# Designing a minibinder for an AbrB/MazE/SpoVT family protein

The target is a protein from Halobacteria containing an AbrB/MazE/SpoVT family DNA-binding domain. Its site combines strands, a short helix and loops, with hydrophobic side chains set among charged ones.

Target sequence, possibly one domain of the protein: MSEDAGVVTISKNGSVTIPAEVREVLSVKDQEALLRLPHVEVAERSDGGSSDRVESAGIVKMSEEGVVVIPVEVRTLLGIKGEKTYIRLKNISVGKKLSGGDGSE

Starting binder, 87 residues: NEEEAEDEEDAKLFGYSAKDLADMIEMAAAEGLPGNIYPQGEISRKEYERFYRFVRRVARRVGVSDAWLRNFRRITRARLERALAAQ

Computed backbone of the complex, before any changes:
Amino acid sequence: MSEDAGVVTISKNGSVTIPAEVREVLSVKDQEALLRLPHVEVAERSDGGSSDRVESAGIVKMSEEGVVVIPVEVRTLLGIKGEKTYIRLKNISVGKKLSGGDGSE
Amino acid sequence: NEEEAEDEEDAKLFGYSAKDLADMIEMAAAEGLPGNIYPQGEISRKEYERFYRFVRRVARRVGVSDAWLRNFRRITRARLERALAAQ
Repeated sequence: MSEDAGVVTISKNGSVTIPAEVREVLSVKDQEALLRLPHVEVAERSDGGSSDRVESAGIVKMSEEGVVVIPVEVRTLLGIKGEKTYIRLKNISVGKKLSGGDGSE
Repeated sequence: NEEEAEDEEDAKLFGYSAKDLADMIEMAAAEGLPGNIYPQGEISRKEYERFYRFVRRVARRVGVSDAWLRNFRRITRARLERALAAQ
């Protein structure tokens, strides 16, 4: 099961918050998890539409708050290292849930 | 013991506990995607070799093939060189 997050803000240090509605659909609300991010795209705010620059960020760890860090190598290849800007995330899927928010199984 | 101490030092440097890294390696190997794991933060060629040794140590505990490890090294090293060239 995969989900698109649309356009999100990436900070200068690579942090991105996965939208809460996406985390709800993927059943990872309030949940630390490993996610697959196969499609990270620079999102330009102009009419230019989609960017030619797309990279896979591979497997990333998401905090309980929904924060992932896009690897610095990926940000460098995309040309956005050190910039606060917009990216588009597509086809996000859950690889593994790491800890249960509300306890035992 | 010596492996736990190495794991802890490498985890601080590269941003993954050995347990999280093991889970990531299992996912990547099951999907046939050896290049899906990045160190956190910037690394040099020297630090890349240490990262590779950390991955190798954990991957062998997980039981992935040596072929997976060879592909991982080939792909991630080429990716590092691309990233360095893009700077």

Every structure and outcome here is a prediction, with no experimental measurement behind it. Each design changes the parent sequence, meaning the best binder so far. Residues belong to the binder unless marked as the target's.

## Helix 2 and the central loop

What happens when alanine 28, in helix 2, is changed to phenylalanine?

Prediction: The design ranks far worse than the parent sequence. Ala28 only grazes target Ile59, and with Phe28 the binder cannot be placed reliably. There may be no room for a ring.

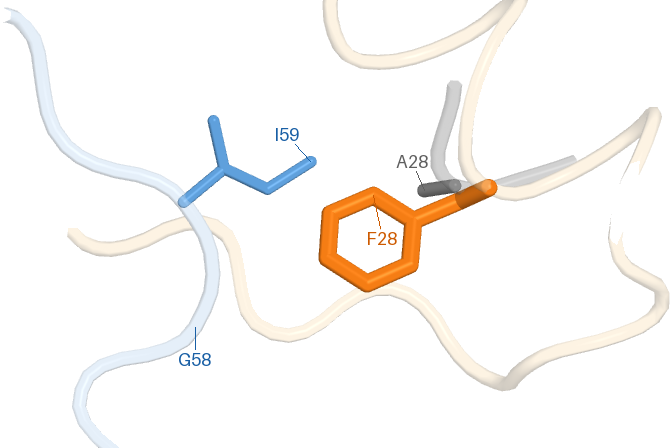
Alanine 28 to phenylalanine near target Gly58 and Ile59, with the old side chain gray, the new one orange and target residues blue. The close-ups each come from a single predicted structure, whose polar contacts are dashed; the description keeps to bonds found in a majority of the models.

What about changing aspartate 23 to alanine, asparagine 36 to aspartate and tyrosine 38 to glutamine?

Prediction: This design ranks better and becomes the parent sequence. In helix 2, Ala23 gives up a salt bridge to target Lys96. In the loop, Asp36 preserves the backbone pairing with target Ile59, while the slimmer Gln38 hydrogen-bonds to the target backbone at Ala57 instead of Ser56. No single change can take the credit.

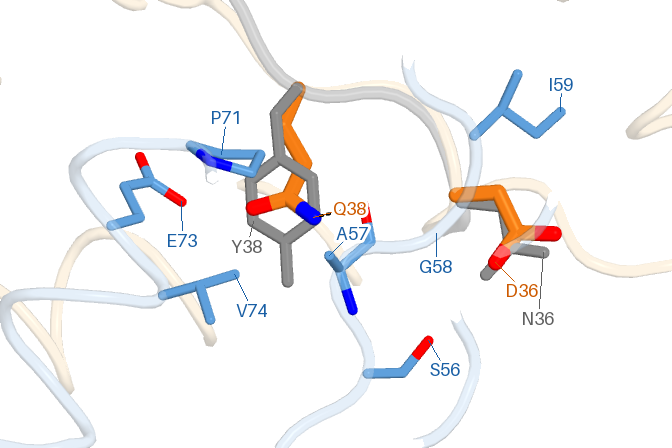
Tyrosine 38 to glutamine and asparagine 36 to aspartate, with target Ser56, Ala57, Ile59 and Pro71.

Does changing isoleucine 43 to leucine, its isomer, matter in this loop?

Prediction: It is expected to enhance affinity and is kept. Ile43 rests against target Val72, Glu73 and Thr76, whereas Leu43 has no persistent partner in this model, so its contacts do not explain the gain. Nearby, Gln40 gains a backbone hydrogen bond with target Val72.

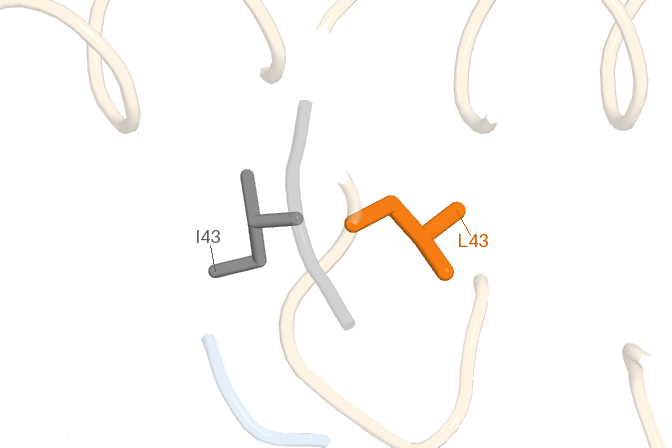
Isoleucine 43 to leucine, with the old binder overlaid on the new pose.

How does aspartate 20 to valine fare in helix 2?

Prediction: It scores above the parent sequence and replaces it. Asp20 forms a salt bridge with target Lys61 but lies near target Glu32. Valine still touches that lysine, and relief from like-charge repulsion may outweigh the lost bridge.

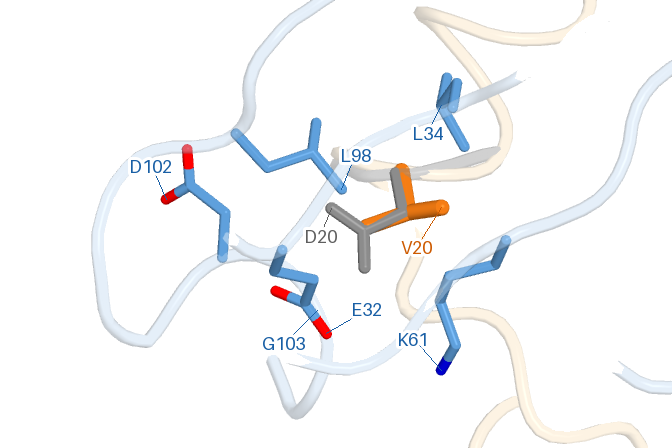
Aspartate 20 to valine, with target Glu32, Leu34 and Lys61.

What follows from leucine 13 to valine, proline 39 to methionine and asparagine 71 to glutamate?

Prediction: The set is predicted to be neutral and is not kept. Positions 13 and 71, in helices 1 and 4, make no lasting target contact, and either side chain at 39 merely brushes target Pro71 and Val72.

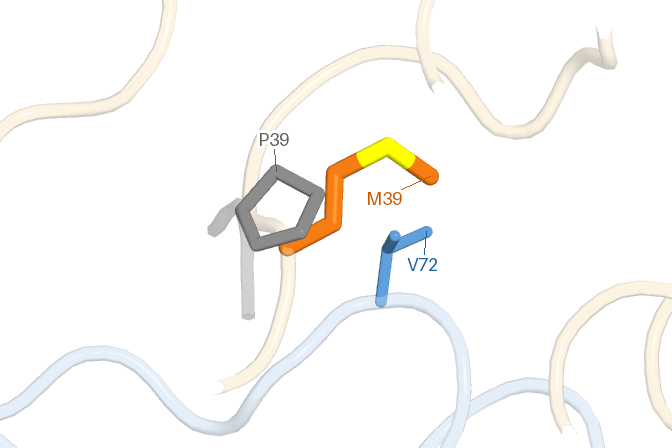
Proline 39 to methionine, beside target Val72.

And serine 17 to threonine, aspartate 36 to phenylalanine and glutamate 42 to glycine, all in loops?

Prediction: The design is expected to be a stronger binder, and all three changes carry forward. Thr17 has no steady partner, Phe36 retains the contacts with target Gly58 and Ile59, and Gly42 loses a salt bridge to target Lys81. Pro39 gains a backbone hydrogen bond with target Val72. Glycine's flexibility might help the loop settle, though this design cannot separate the changes.

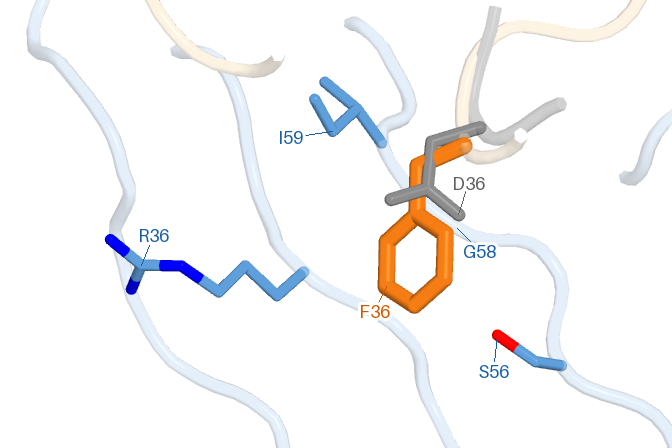
Aspartate 36 to phenylalanine, with target Arg36, Gly58 and Ile59.

Where does glutamine 38 to valine rank?

Prediction: It ranks worse, so glutamine stays. Valine still meets target Pro71, but its hydrocarbon side chain cannot hydrogen-bond to the backbone of target Ala57, a likely reason for the drop.

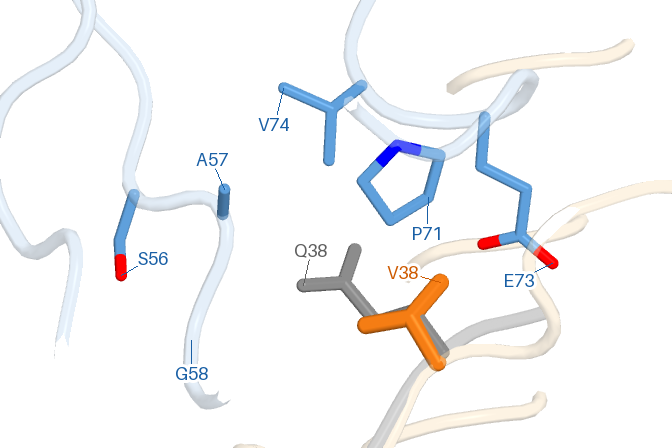
Glutamine 38 to valine, with target Ala57, Pro71 and Glu73.

## Around the target's strands

What comes of methionine 27 to tryptophan, glutamate 31 to arginine and leucine 43 to aspartate?

Prediction: The design scores far below the parent sequence, and no reliable complex emerges. In the parent, Met27 lies against the target's strands, Glu31 pairs with target Arg36, and Leu43 now contacts target Val72, Glu73 and Thr76. Extra bulk or either new like-charge pairing could be responsible.

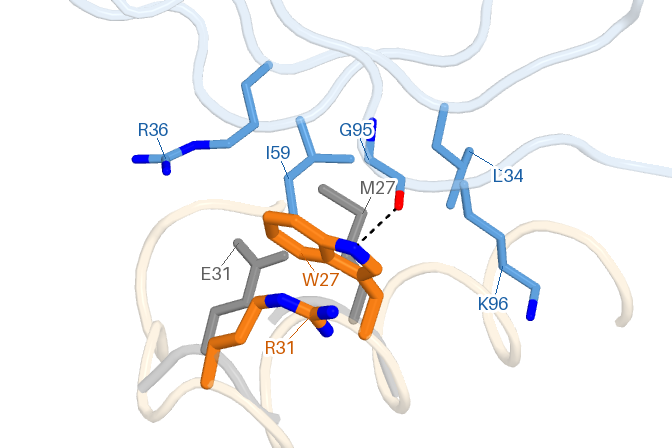
Methionine 27 to tryptophan and glutamate 31 to arginine, with target Leu34, Arg36 and Ile59.

How do methionine 24 to isoleucine, phenylalanine 36 to glutamine and arginine 82 to glutamine fare together?

Prediction: They are expected to reduce affinity sharply. Positions 24 and 36 keep their partners, but Gln82, in helix 4, loses the salt bridge to target Glu55 and most contact with target Leu77. That visible loss need not be the main cause.

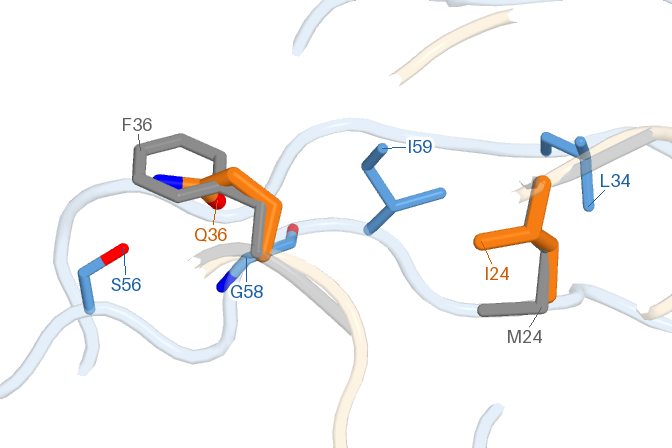
Phenylalanine 36 to glutamine and methionine 24 to isoleucine, with target Leu34, Gly58 and Ile59.

What of alanine 23 to arginine, glutamine 38 to phenylalanine and arginine 82 to phenylalanine?

Prediction: This design ranks far worse and has no dependable bound structure. The phenylalanines cannot supply the side-chain bonds to target Ala57 and Glu55, and Arg23 might repel target Lys96. Any of these could contribute.

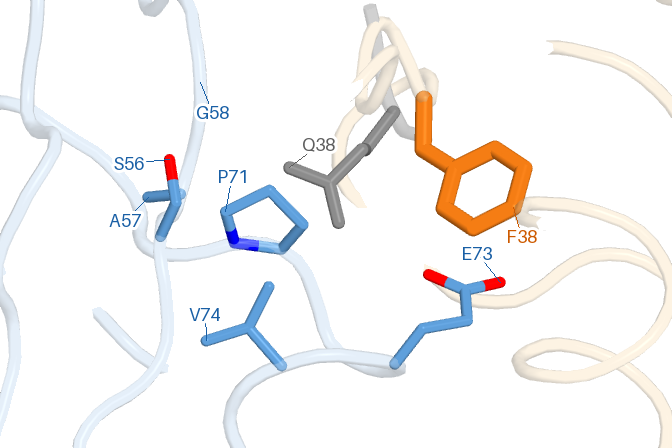
Glutamine 38 to phenylalanine, with target Ala57, Pro71 and Val74.

What does methionine 27 to serine do alone?

Prediction: The design is expected to be a weaker binder. Met27 spans target Leu34, Arg36, Ile59 and Gly95. Small, polar serine scarcely reaches this patch, probably leaving its hydrophobic surface poorly covered.

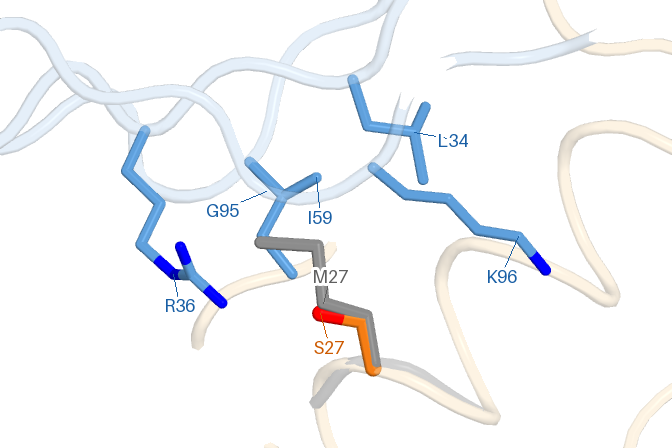
Methionine 27 to serine, with target Leu34, Arg36, Ile59 and Gly95.

And methionine 24 to isoleucine by itself?

Prediction: It is predicted to be strongly deleterious, so it could suffice to explain the earlier triple change containing it. Both side chains touch target Leu34 and Ile59, yet Gln38 and Pro39 lose their hydrogen bonds to the target. Isoleucine branches close to the backbone and may seat the helix differently, disturbing the loop.

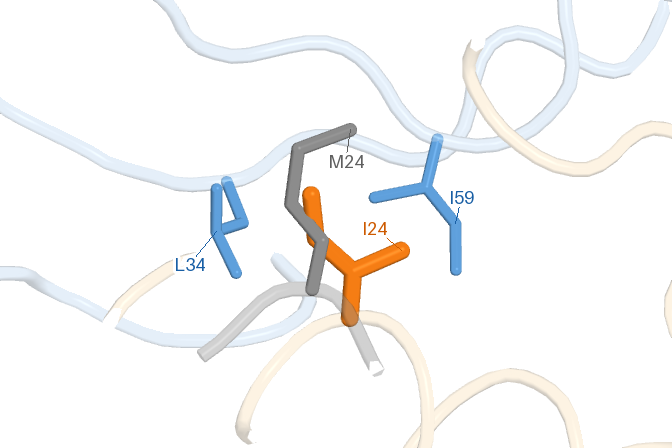
Methionine 24 to isoleucine, with target Leu34 and Ile59.

## The central loop and helix 4

What happens with alanine 23 to tryptophan, glutamine 40 to methionine and leucine 80 to tyrosine?

Prediction: The design scores far below the parent sequence. Trp23 adds packing against target Lys96 and Leu98, Met40 still meets target Val69, and Tyr80 still meets target Glu73. Pro39 loses its backbone bond to target Val72, but the contacts identify no single culprit.

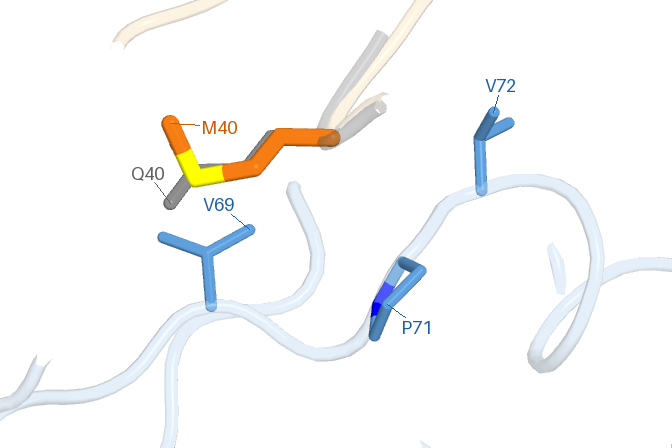
Glutamine 40 to methionine, with target Val69, Pro71 and Val72.

What if glutamine 38 to leucine accompanies glutamine 40 to methionine and leucine 80 to tyrosine instead?

Prediction: This too ranks far worse. Leu38 lacks the bond to target Ala57, and Arg79 loses its salt bridge to target Glu73. Met40 and Tyr80 are suspects in both designs, but neither is tested alone.

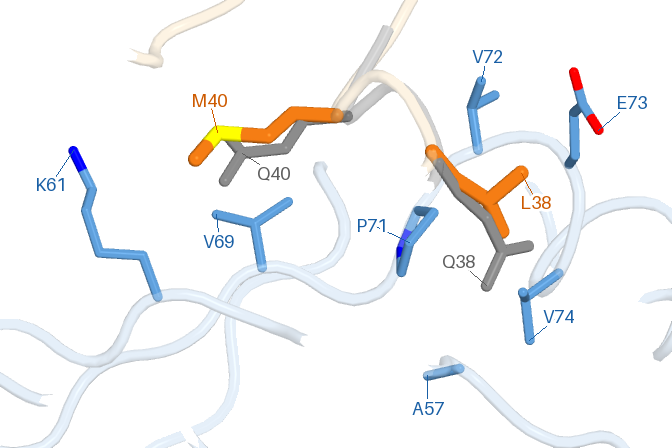
Glutamine 40 to methionine and glutamine 38 to leucine, with target Ala57, Val69 and Pro71.

How does glutamine 40 to glutamate compare?

Prediction: It is expected to reduce affinity greatly. Glu40 still touches target Val69 but loses a backbone hydrogen bond to target Arg75, and Gln38 and Pro39 lose their bonds too. Since the shape hardly differs, the new charge or the missing amide donor probably unsettles the loop.

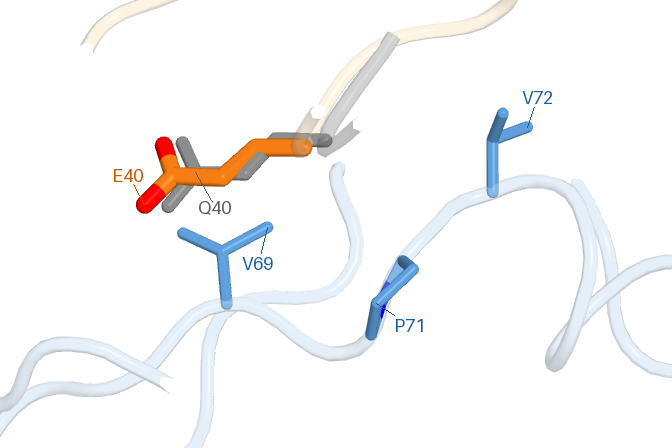
Glutamine 40 to glutamate, with target Val69, Pro71 and Val72.

In and just beyond helix 4, what about leucine 80 to phenylalanine, alanine 83 to leucine and glutamine 87 to tyrosine?

Prediction: The design is expected to be a much weaker binder. Phe80 loses contact with target Glu73, Leu83 gains no new partners, and Tyr87 only skims target Thr76. Together, the larger side chains may fit poorly against the target's helix.

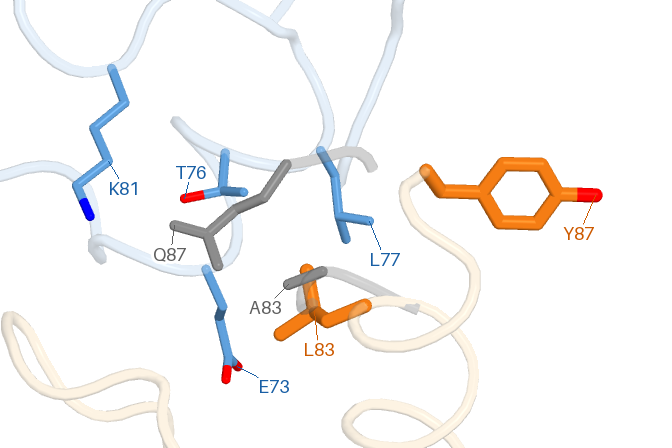
Alanine 83 to leucine and glutamine 87 to tyrosine, with target Glu73, Thr76 and Leu77.

What results from changing phenylalanine 36 to aspartate, an earlier occupant of this loop position?

Prediction: The change is predicted to be beneficial and is kept. Asp36 preserves the backbone pairing with target Ile59 and now forms a salt bridge with target Arg36, a plausible source of the gain. The earlier improvement therefore probably owes more to Thr17, Gly42 or both than to phenylalanine.

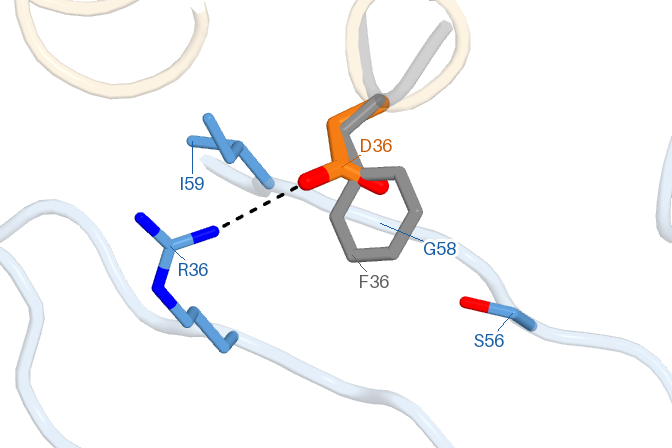
Phenylalanine 36 to aspartate, with target Arg36, Gly58 and Ile59.

## The whole interface

That design is the best overall and ranks far better than the start, with a confidently predicted interface. It carries Thr17, Val20, Ala23, Asp36, Gln38, Gly42 and Leu43.

Final sequence: NEEEAEDEEDAKLFGYTAKVLAAMIEMAAAEGLPGDIQPQGGLSRKEYERFYRFVRRVARRVGVSDAWLRNFRRITRARLERALAAQ

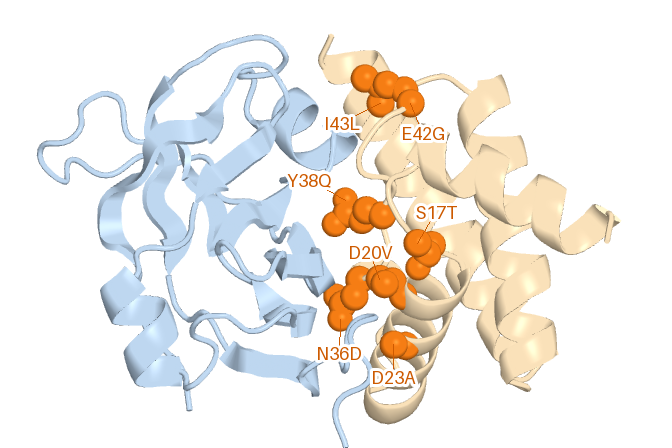
The final complex, with the target pale blue, the binder pale orange and side chains that differ from the start as orange spheres.

In helix 2, the predictions favor flexible, hydrophobic methionines at 24 and 27 over target Leu34 and Ile59, a small residue at 28, and uncharged valine at 20. In the loop, they favor Asp36 beside target Arg36, neutral glutamines at 38 and 40, and leucine at 43, with hydrogen bonds to the target backbone at Ala57, Ile59 and Val72. Helix 4, tested only through combined changes, does best with Arg79 and Arg82 facing target Glu73 and Glu55, and no added bulk at 80 and 83.

The predictions argue against phenylalanine at 28, isoleucine at 24, serine at 27, hydrophobic replacements at 38 and negative charge at 40. Even a conservative change can be costly when the loop's hydrogen bonds are lost with it.